The target is a DUF4440 domain-containing protein. A nanobody (VHH) is modelled against a site made mostly of helices and loops, where acidic residues lie alongside hydrophobic ones.

Target sequence: MSTTVQPPDEQVTTELHAIERRRQRALVDVDLETLDDLFDDTLVHTHAHGITHTKTQLLEHTVNRRPYLRITRGEITIRLIGDVAVMTGPLTNLIRTPDGGQRTLAGVATQVLRRDNHRGWRFVTFQMTPYSEQT

Starting nanobody: QVQLVESGGGLVQPGGSLRLSCAASGFPIRDNLMTWVRQAPGKGPEWIAVISREGPIIRTDSTKGRFTISRDNAKNTLYLQMTSLKPEDTALYYCAKINPRSQSGRFKYRGPGTQVTVSS

In silico complex, binder last:
Amino acid sequence: MSTTVQPPDEQVTTELHAIERRRQRALVDVDLETLDDLFDDTLVHTHAHGITHTKTQLLEHTVNRRPYLRITRGEITIRLIGDVAVMTGPLTNLIRTPDGGQRTLAGVATQVLRRDNHRGWRFVTFQMTPYSEQT
Amino acid sequence: QVQLVESGGGLVQPGGSLRLSCAASGFPIRDNLMTWVRQAPGKGPEWIAVISREGPIIRTDSTKGRFTISRDNAKNTLYLQMTSLKPEDTALYYCAKINPRSQSGRFKYRGPGTQVTVSS
């Protein structure tokens, strides 16, 4: 099995973009069934402000705070390492804050997925680095 | 044939406890996200808790930890243990299977519900 970094073919590219669109919509809609399906049980989700959630913690956060009002993405670059996909690209969240307000949070996200033989691609890592306001 | 039938509701005094049951047939509950929802007259549906396919419980703030969802996969039955009941808990309680294409708050498969009335 190859362990080199490879570009995705067209089928994998289409599949991963669809999975990312499903993640975005499911977070906004609080679609727990889709999120449960897309998130690996080992998920580590690190928010732009450094707070890290497990899968269960992220799902509880999503249900209780409904934090995602809108998610948009820029160009996503995909690299494959065997059955692991690394996606990198711009991400902008319109989020509901705990005090009832709203905030736009933009930056670059790195996401890691693994291919499950029975379930397809599942997210195992999310990390976002917010843009500096000084730029 | 998918069917969900709730039982265990009734009249109870404030501070009391009830255990609701939801007998499921036509599908294994262990392979599905299952939830309890309550509906009071004139109010929207309110999610109480979700139990995931793998077993972890996704808790909502709606009952402040007074209610516990659980299941018995061998009996294909979902439970809601309710404690410290208050008059504002009065509602129709139903269980639901979360549909793969359903959105938050929309349930294709749910039971008819069991009434819980909390009154002195």

All structures and binding effects described here are computed predictions, not laboratory measurements. Numbering is sequential along each chain and follows no antibody scheme.

At the start, the binder's Leu33, Trp47 and Val50 gather around target Leu32, while its Ile58 rests against target Leu59 and Glu60. Binder Arg53, Arg59 and Asp61 supply salt bridges. Each step mutates the best design so far and is compared with it.

What does S104G do in the binder's CDR3?

Result: Predicted affinity is about unchanged, and the mutation is not kept. Ser104 only grazes target Arg66, so there may be little to lose, although the glycine variant cannot be placed reliably.

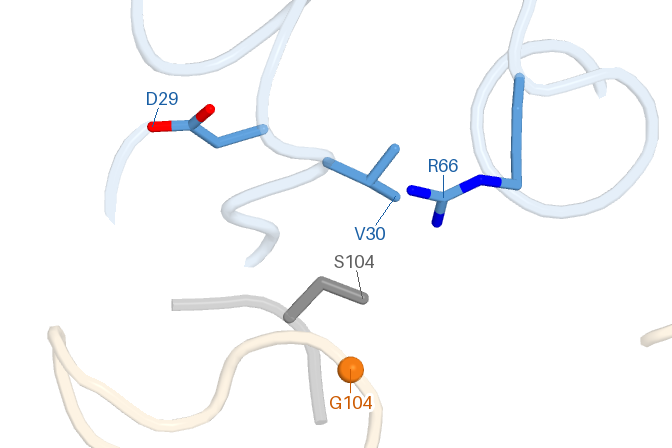
S104G near target Asp29, Val30 and Arg66, with the old side chain in gray, the new in orange and target residues in blue. Only one of the repeated predictions is pictured each time, with dashes for its possible hydrogen bonds; the text counts only contacts that most of the models share.

What happens when E54K in CDR2 is paired with N99G in CDR3?

Result: Predicted affinity rises, and both mutations are carried forward. Glu54 puts a negative charge beside target Asp41, whereas Lys54 lies against that aspartate and forms a salt bridge, despite the nearby positive target Arg119. Residue 99 brushes target Glu33 before and after. The charge reversal is a plausible cause, but this step does not separate the two mutations.

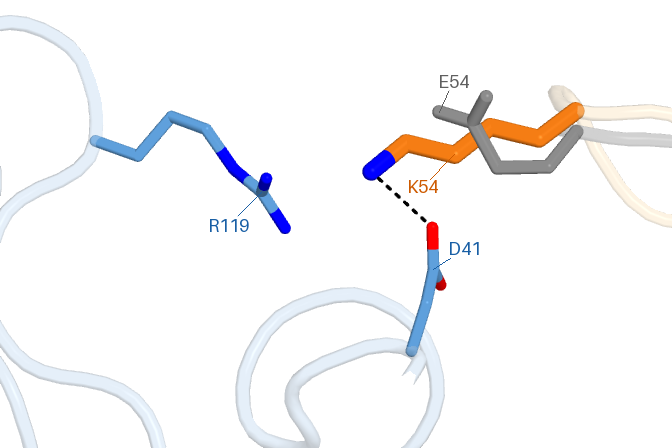
E54K with target Asp41 and Arg119.

How does R59G in CDR2 fare?

Result: It brings a predicted loss, so Arg59 stays. The arginine makes backbone hydrogen bonds to target Glu60 and Asn64, while the glycine variant has no dependable pose. Glycine may loosen this segment, and it removes a positive charge near Glu60.

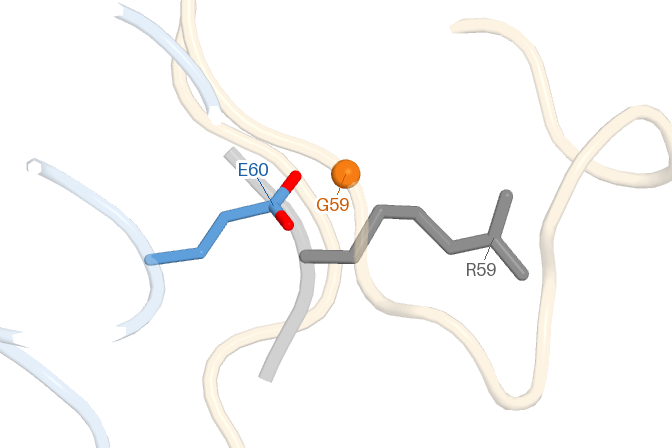
R59G with target Glu60.

What about I57T, also in CDR2?

Result: Predicted affinity holds level, and Ile57 remains. Both side chains barely reach target Thr56 and Glu60, which may be why the added polarity matters little.

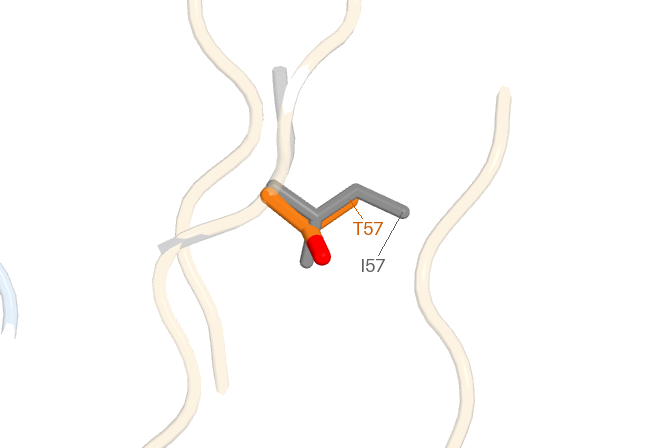
I57T, with no target residue close enough to draw.

What follows from Q103G in CDR3?

Result: A large predicted gain makes this the best design so far. Gln103 rests on target Asp29; Gly103 instead forms a backbone hydrogen bond to target Arg66. Losing the side chain probably lets the loop bend or approach to make that bond, outweighing a lost contact between binder Leu33 and target Glu33.

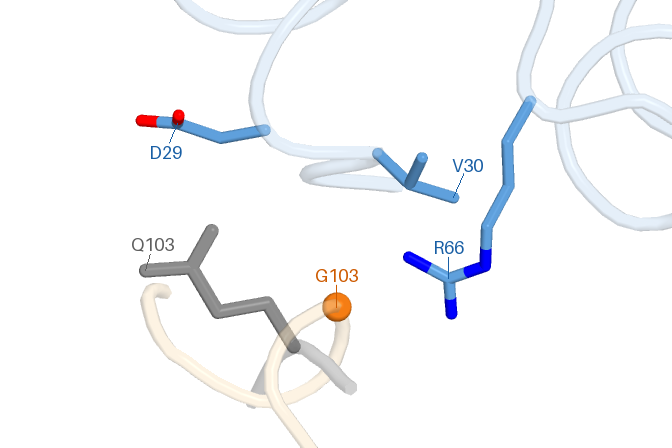
Q103G with target Asp29, Val30 and Arg66.

How does the design respond to V50Y in CDR2?

Result: Predicted affinity falls sharply, and Val50 is retained. Valine sits against target Leu32, and the tyrosine variant cannot be positioned with confidence. The bulky ring probably overcrowds this hydrophobic contact.

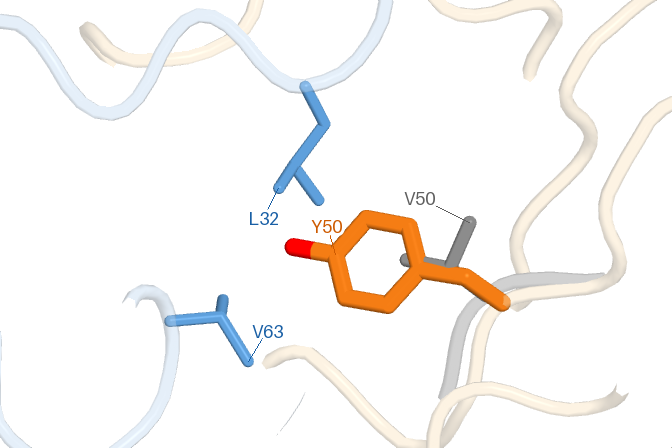
V50Y with target Leu32 and Val63.

What does K54Q change in CDR2?

Result: Predicted affinity stays about the same, so Lys54 remains. Glutamine gives up the salt bridge and scarcely meets target Asp41, while binder Arg53 gains a bridge to target Asp37. That new bridge may compensate, or avoiding a negative charge at 54 may matter more than having a positive one.

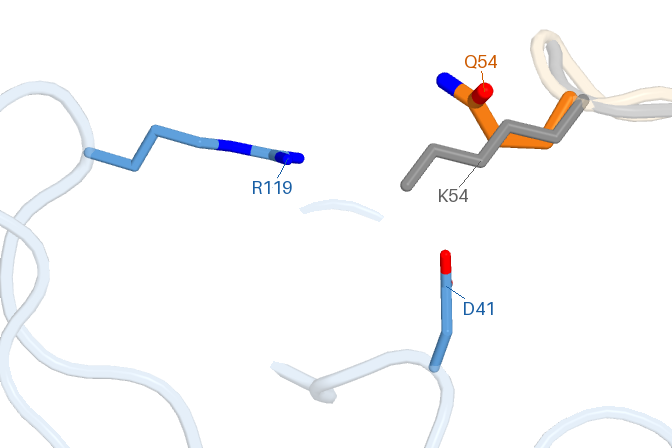
K54Q with target Asp41 and Arg119.

What comes of combining R53K in CDR2 with G103R in CDR3?

Result: The pair gives a predicted loss and is dropped. Arg53 forms salt bridges with target Glu33 and Asp36, which Lys53 hardly reaches. Arg103 loses the hydrogen bond to target Arg66 and finds no stable partner. Binder Leu33 regains contact with target Glu33, but either mutation could account for the decline.

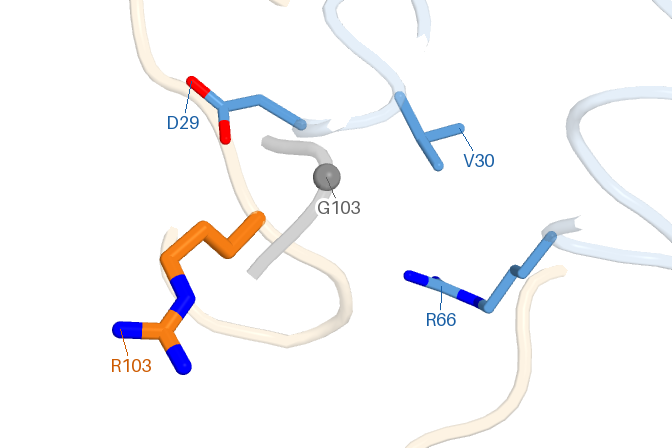
G103R with target Asp29, Val30 and Arg66.

How do K54R and P56V act together in CDR2?

Result: There is no clear predicted change, and neither is kept. Like lysine, Arg54 bridges to target Asp41 while lying near target Arg119. Val56 settles against target Thr56, which proline only skims. Elsewhere, binder Arg53 gains a salt bridge to target Asp37 and binder Arg59 loses one to target Glu60, so the effects may cancel.

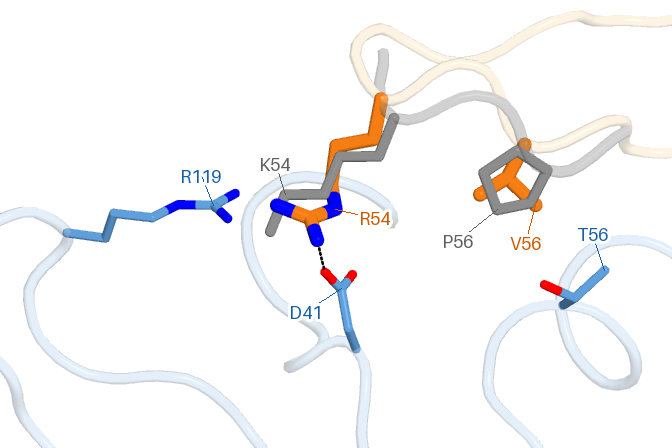
K54R and P56V with target Asp41, Thr56 and Arg119.

What is the effect of G103D in CDR3?

Result: Predicted affinity falls steeply, so Gly103 stays. Aspartate loses the hydrogen bond to target Arg66 and makes no lasting contact of its own. It may restrict the loop, and repulsion from target Asp29 could add to the cost.

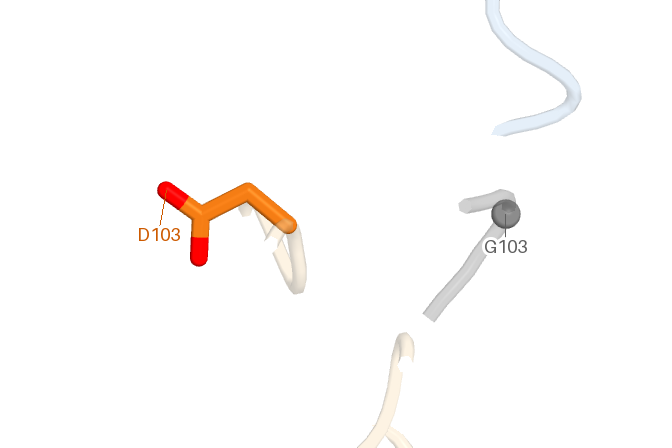
G103D, with the old binder laid onto the new pose and no target residue close enough to draw.

Where does P100I in CDR3 lead?

Result: The predicted loss is large, and Pro100 is retained. Proline only lightly touches target Asp31 and Glu33, and the isoleucine variant's pose is uncertain. The contacts do not explain so large an effect; proline's rigid ring may help shape the loop.

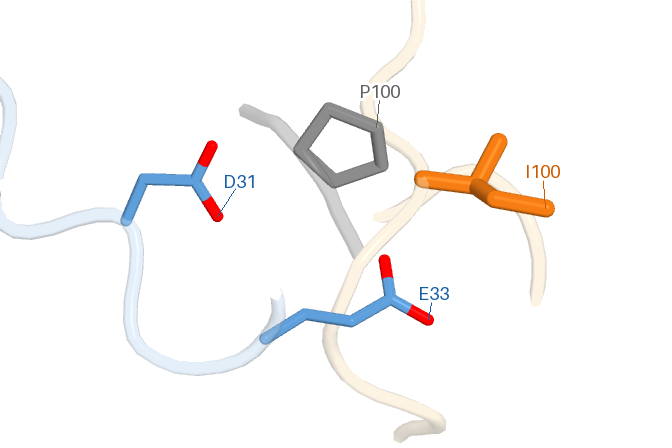
P100I laid onto the earlier design's pose, with target Asp31 and Glu33.

What does P56S do in CDR2?

Result: Predicted affinity rises, and Ser56 joins the best design so far. Proline and serine both make only marginal contact with target Thr56, so the contacts leave this gain unexplained.

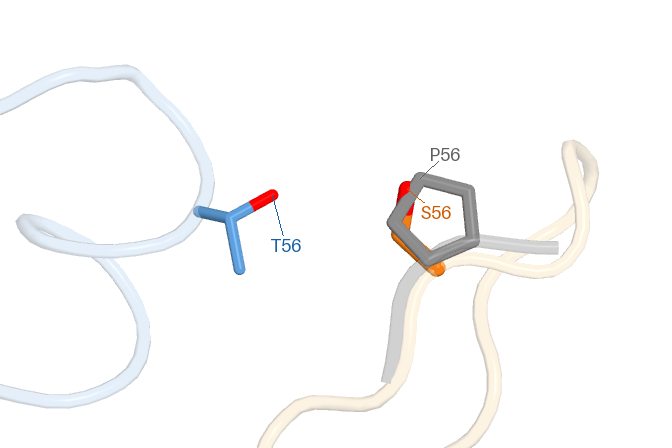
P56S with target Thr56.

How do R53N in CDR2 and G99H in CDR3 fare together?

Result: They produce a large predicted loss and are discarded. Beforehand, Arg53 bridges to target Glu33 and Asp36, and Gly99 grazes target Asp31 and Glu33; afterwards, no reliable pose emerges. Asparagine lacks arginine's charge and reach, and histidine may crowd the loop, but their effects cannot be separated.

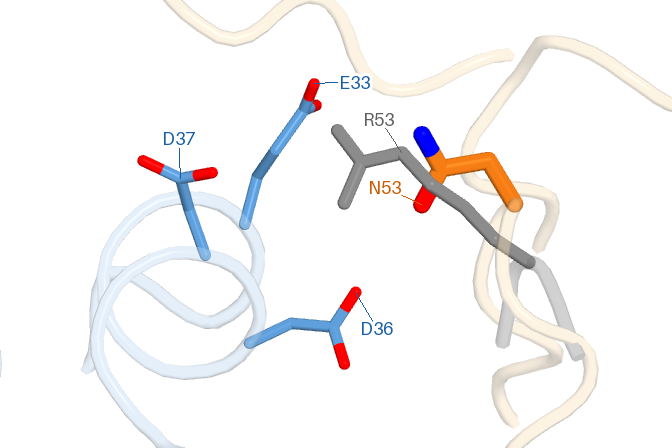
R53N with target Glu33, Asp36 and Asp37.

What happens with P28T in CDR1?

Result: Predicted affinity is essentially unmoved, and Pro28 stays. Neither residue keeps a contact with the target, consistent with a position outside the interface.

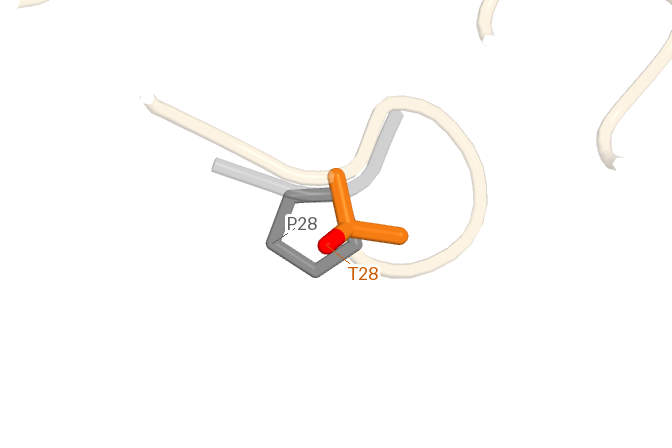
P28T, with no target residue near enough to show.

How does G103K in CDR3 compare?

Result: Predicted affinity falls, and the mutation is set aside. Lys103 lies against target Asp29 and forms a salt bridge with it, while binder Trp47 picks up target Val30. These additions apparently do not make up for glycine and its hydrogen bond to target Arg66.

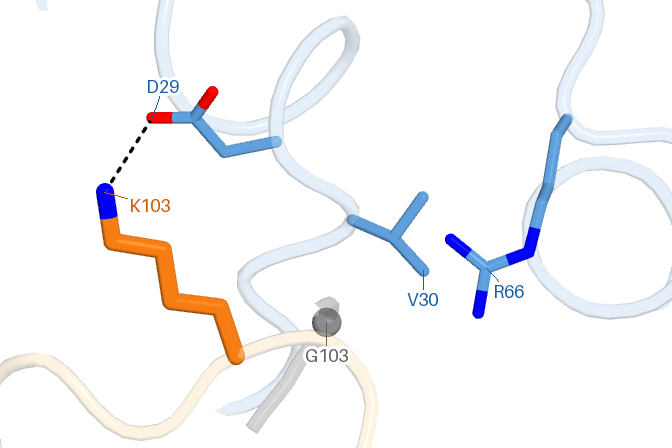
G103K with target Asp29, Val30 and Arg66.

What about G103L at the same position?

Result: This is a predicted loss, so Gly103 remains. Leucine trades the hydrogen bond to target Arg66 for hydrophobic contact with target Val30, suggesting that backbone fit matters more here than side-chain packing.

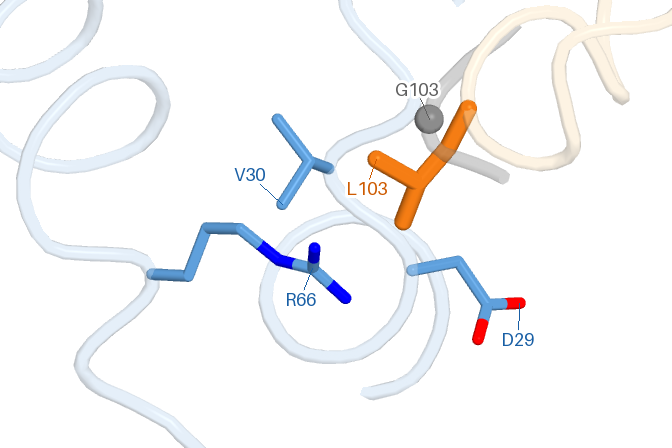
G103L with target Asp29, Val30 and Arg66.

The best design overall carries E54K, P56S, N99G and Q103G. It shows a large predicted gain over the start, and its interface is modelled with confidence.

Final nanobody: QVQLVESGGGLVQPGGSLRLSCAASGFPIRDNLMTWVRQAPGKGPEWIAVISRKGSIIRTDSTKGRFTISRDNAKNTLYLQMTSLKPEDTALYYCAKIGPRSGSGRFKYRGPGTQVTVSS

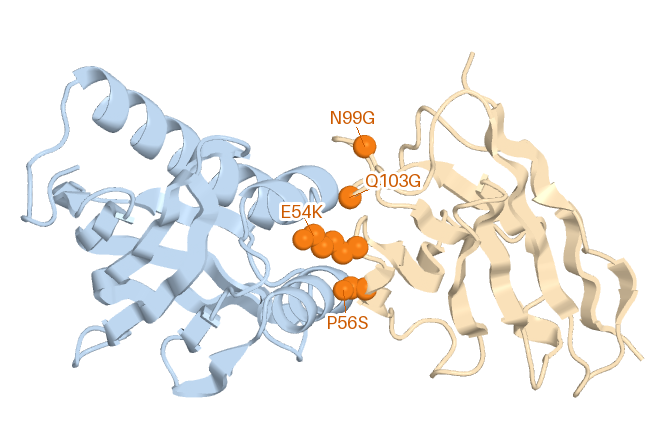
The whole final complex, with the target in pale blue, the binder in pale orange and side chains that differ from the start as orange spheres.

What does this target want from a binder?

The predictions favor a close-fitting hydrophobic center. Binder Leu33, Trp47 and Val50 cover target Leu32, with compact valine much preferred to tyrosine at 50. Trp47 also meets target Val63, and binder Ile58 lies on target Leu59 and Glu60.

Around that center, they favor complementary polar contacts. Binder Arg53 pairs with target Glu33 and Asp36, although it is never mutated alone. Binder Arg59 makes backbone hydrogen bonds to target Glu60 and Asn64, and binder Asp61 engages target Asn64 and Arg65. Facing target Asp41, position 54 does about equally well with a positive side chain or neutral glutamine.

In the binder's loops, the predictions prefer serine to proline at 56, proline to isoleucine at 100, and above all glycine at 103, where it bonds to target Arg66 and outranks every alternative tried. They argue against bulk at 50, glycine at 59, a side chain at 103 and, less certainly, an acid at 54 or the removal of Arg53.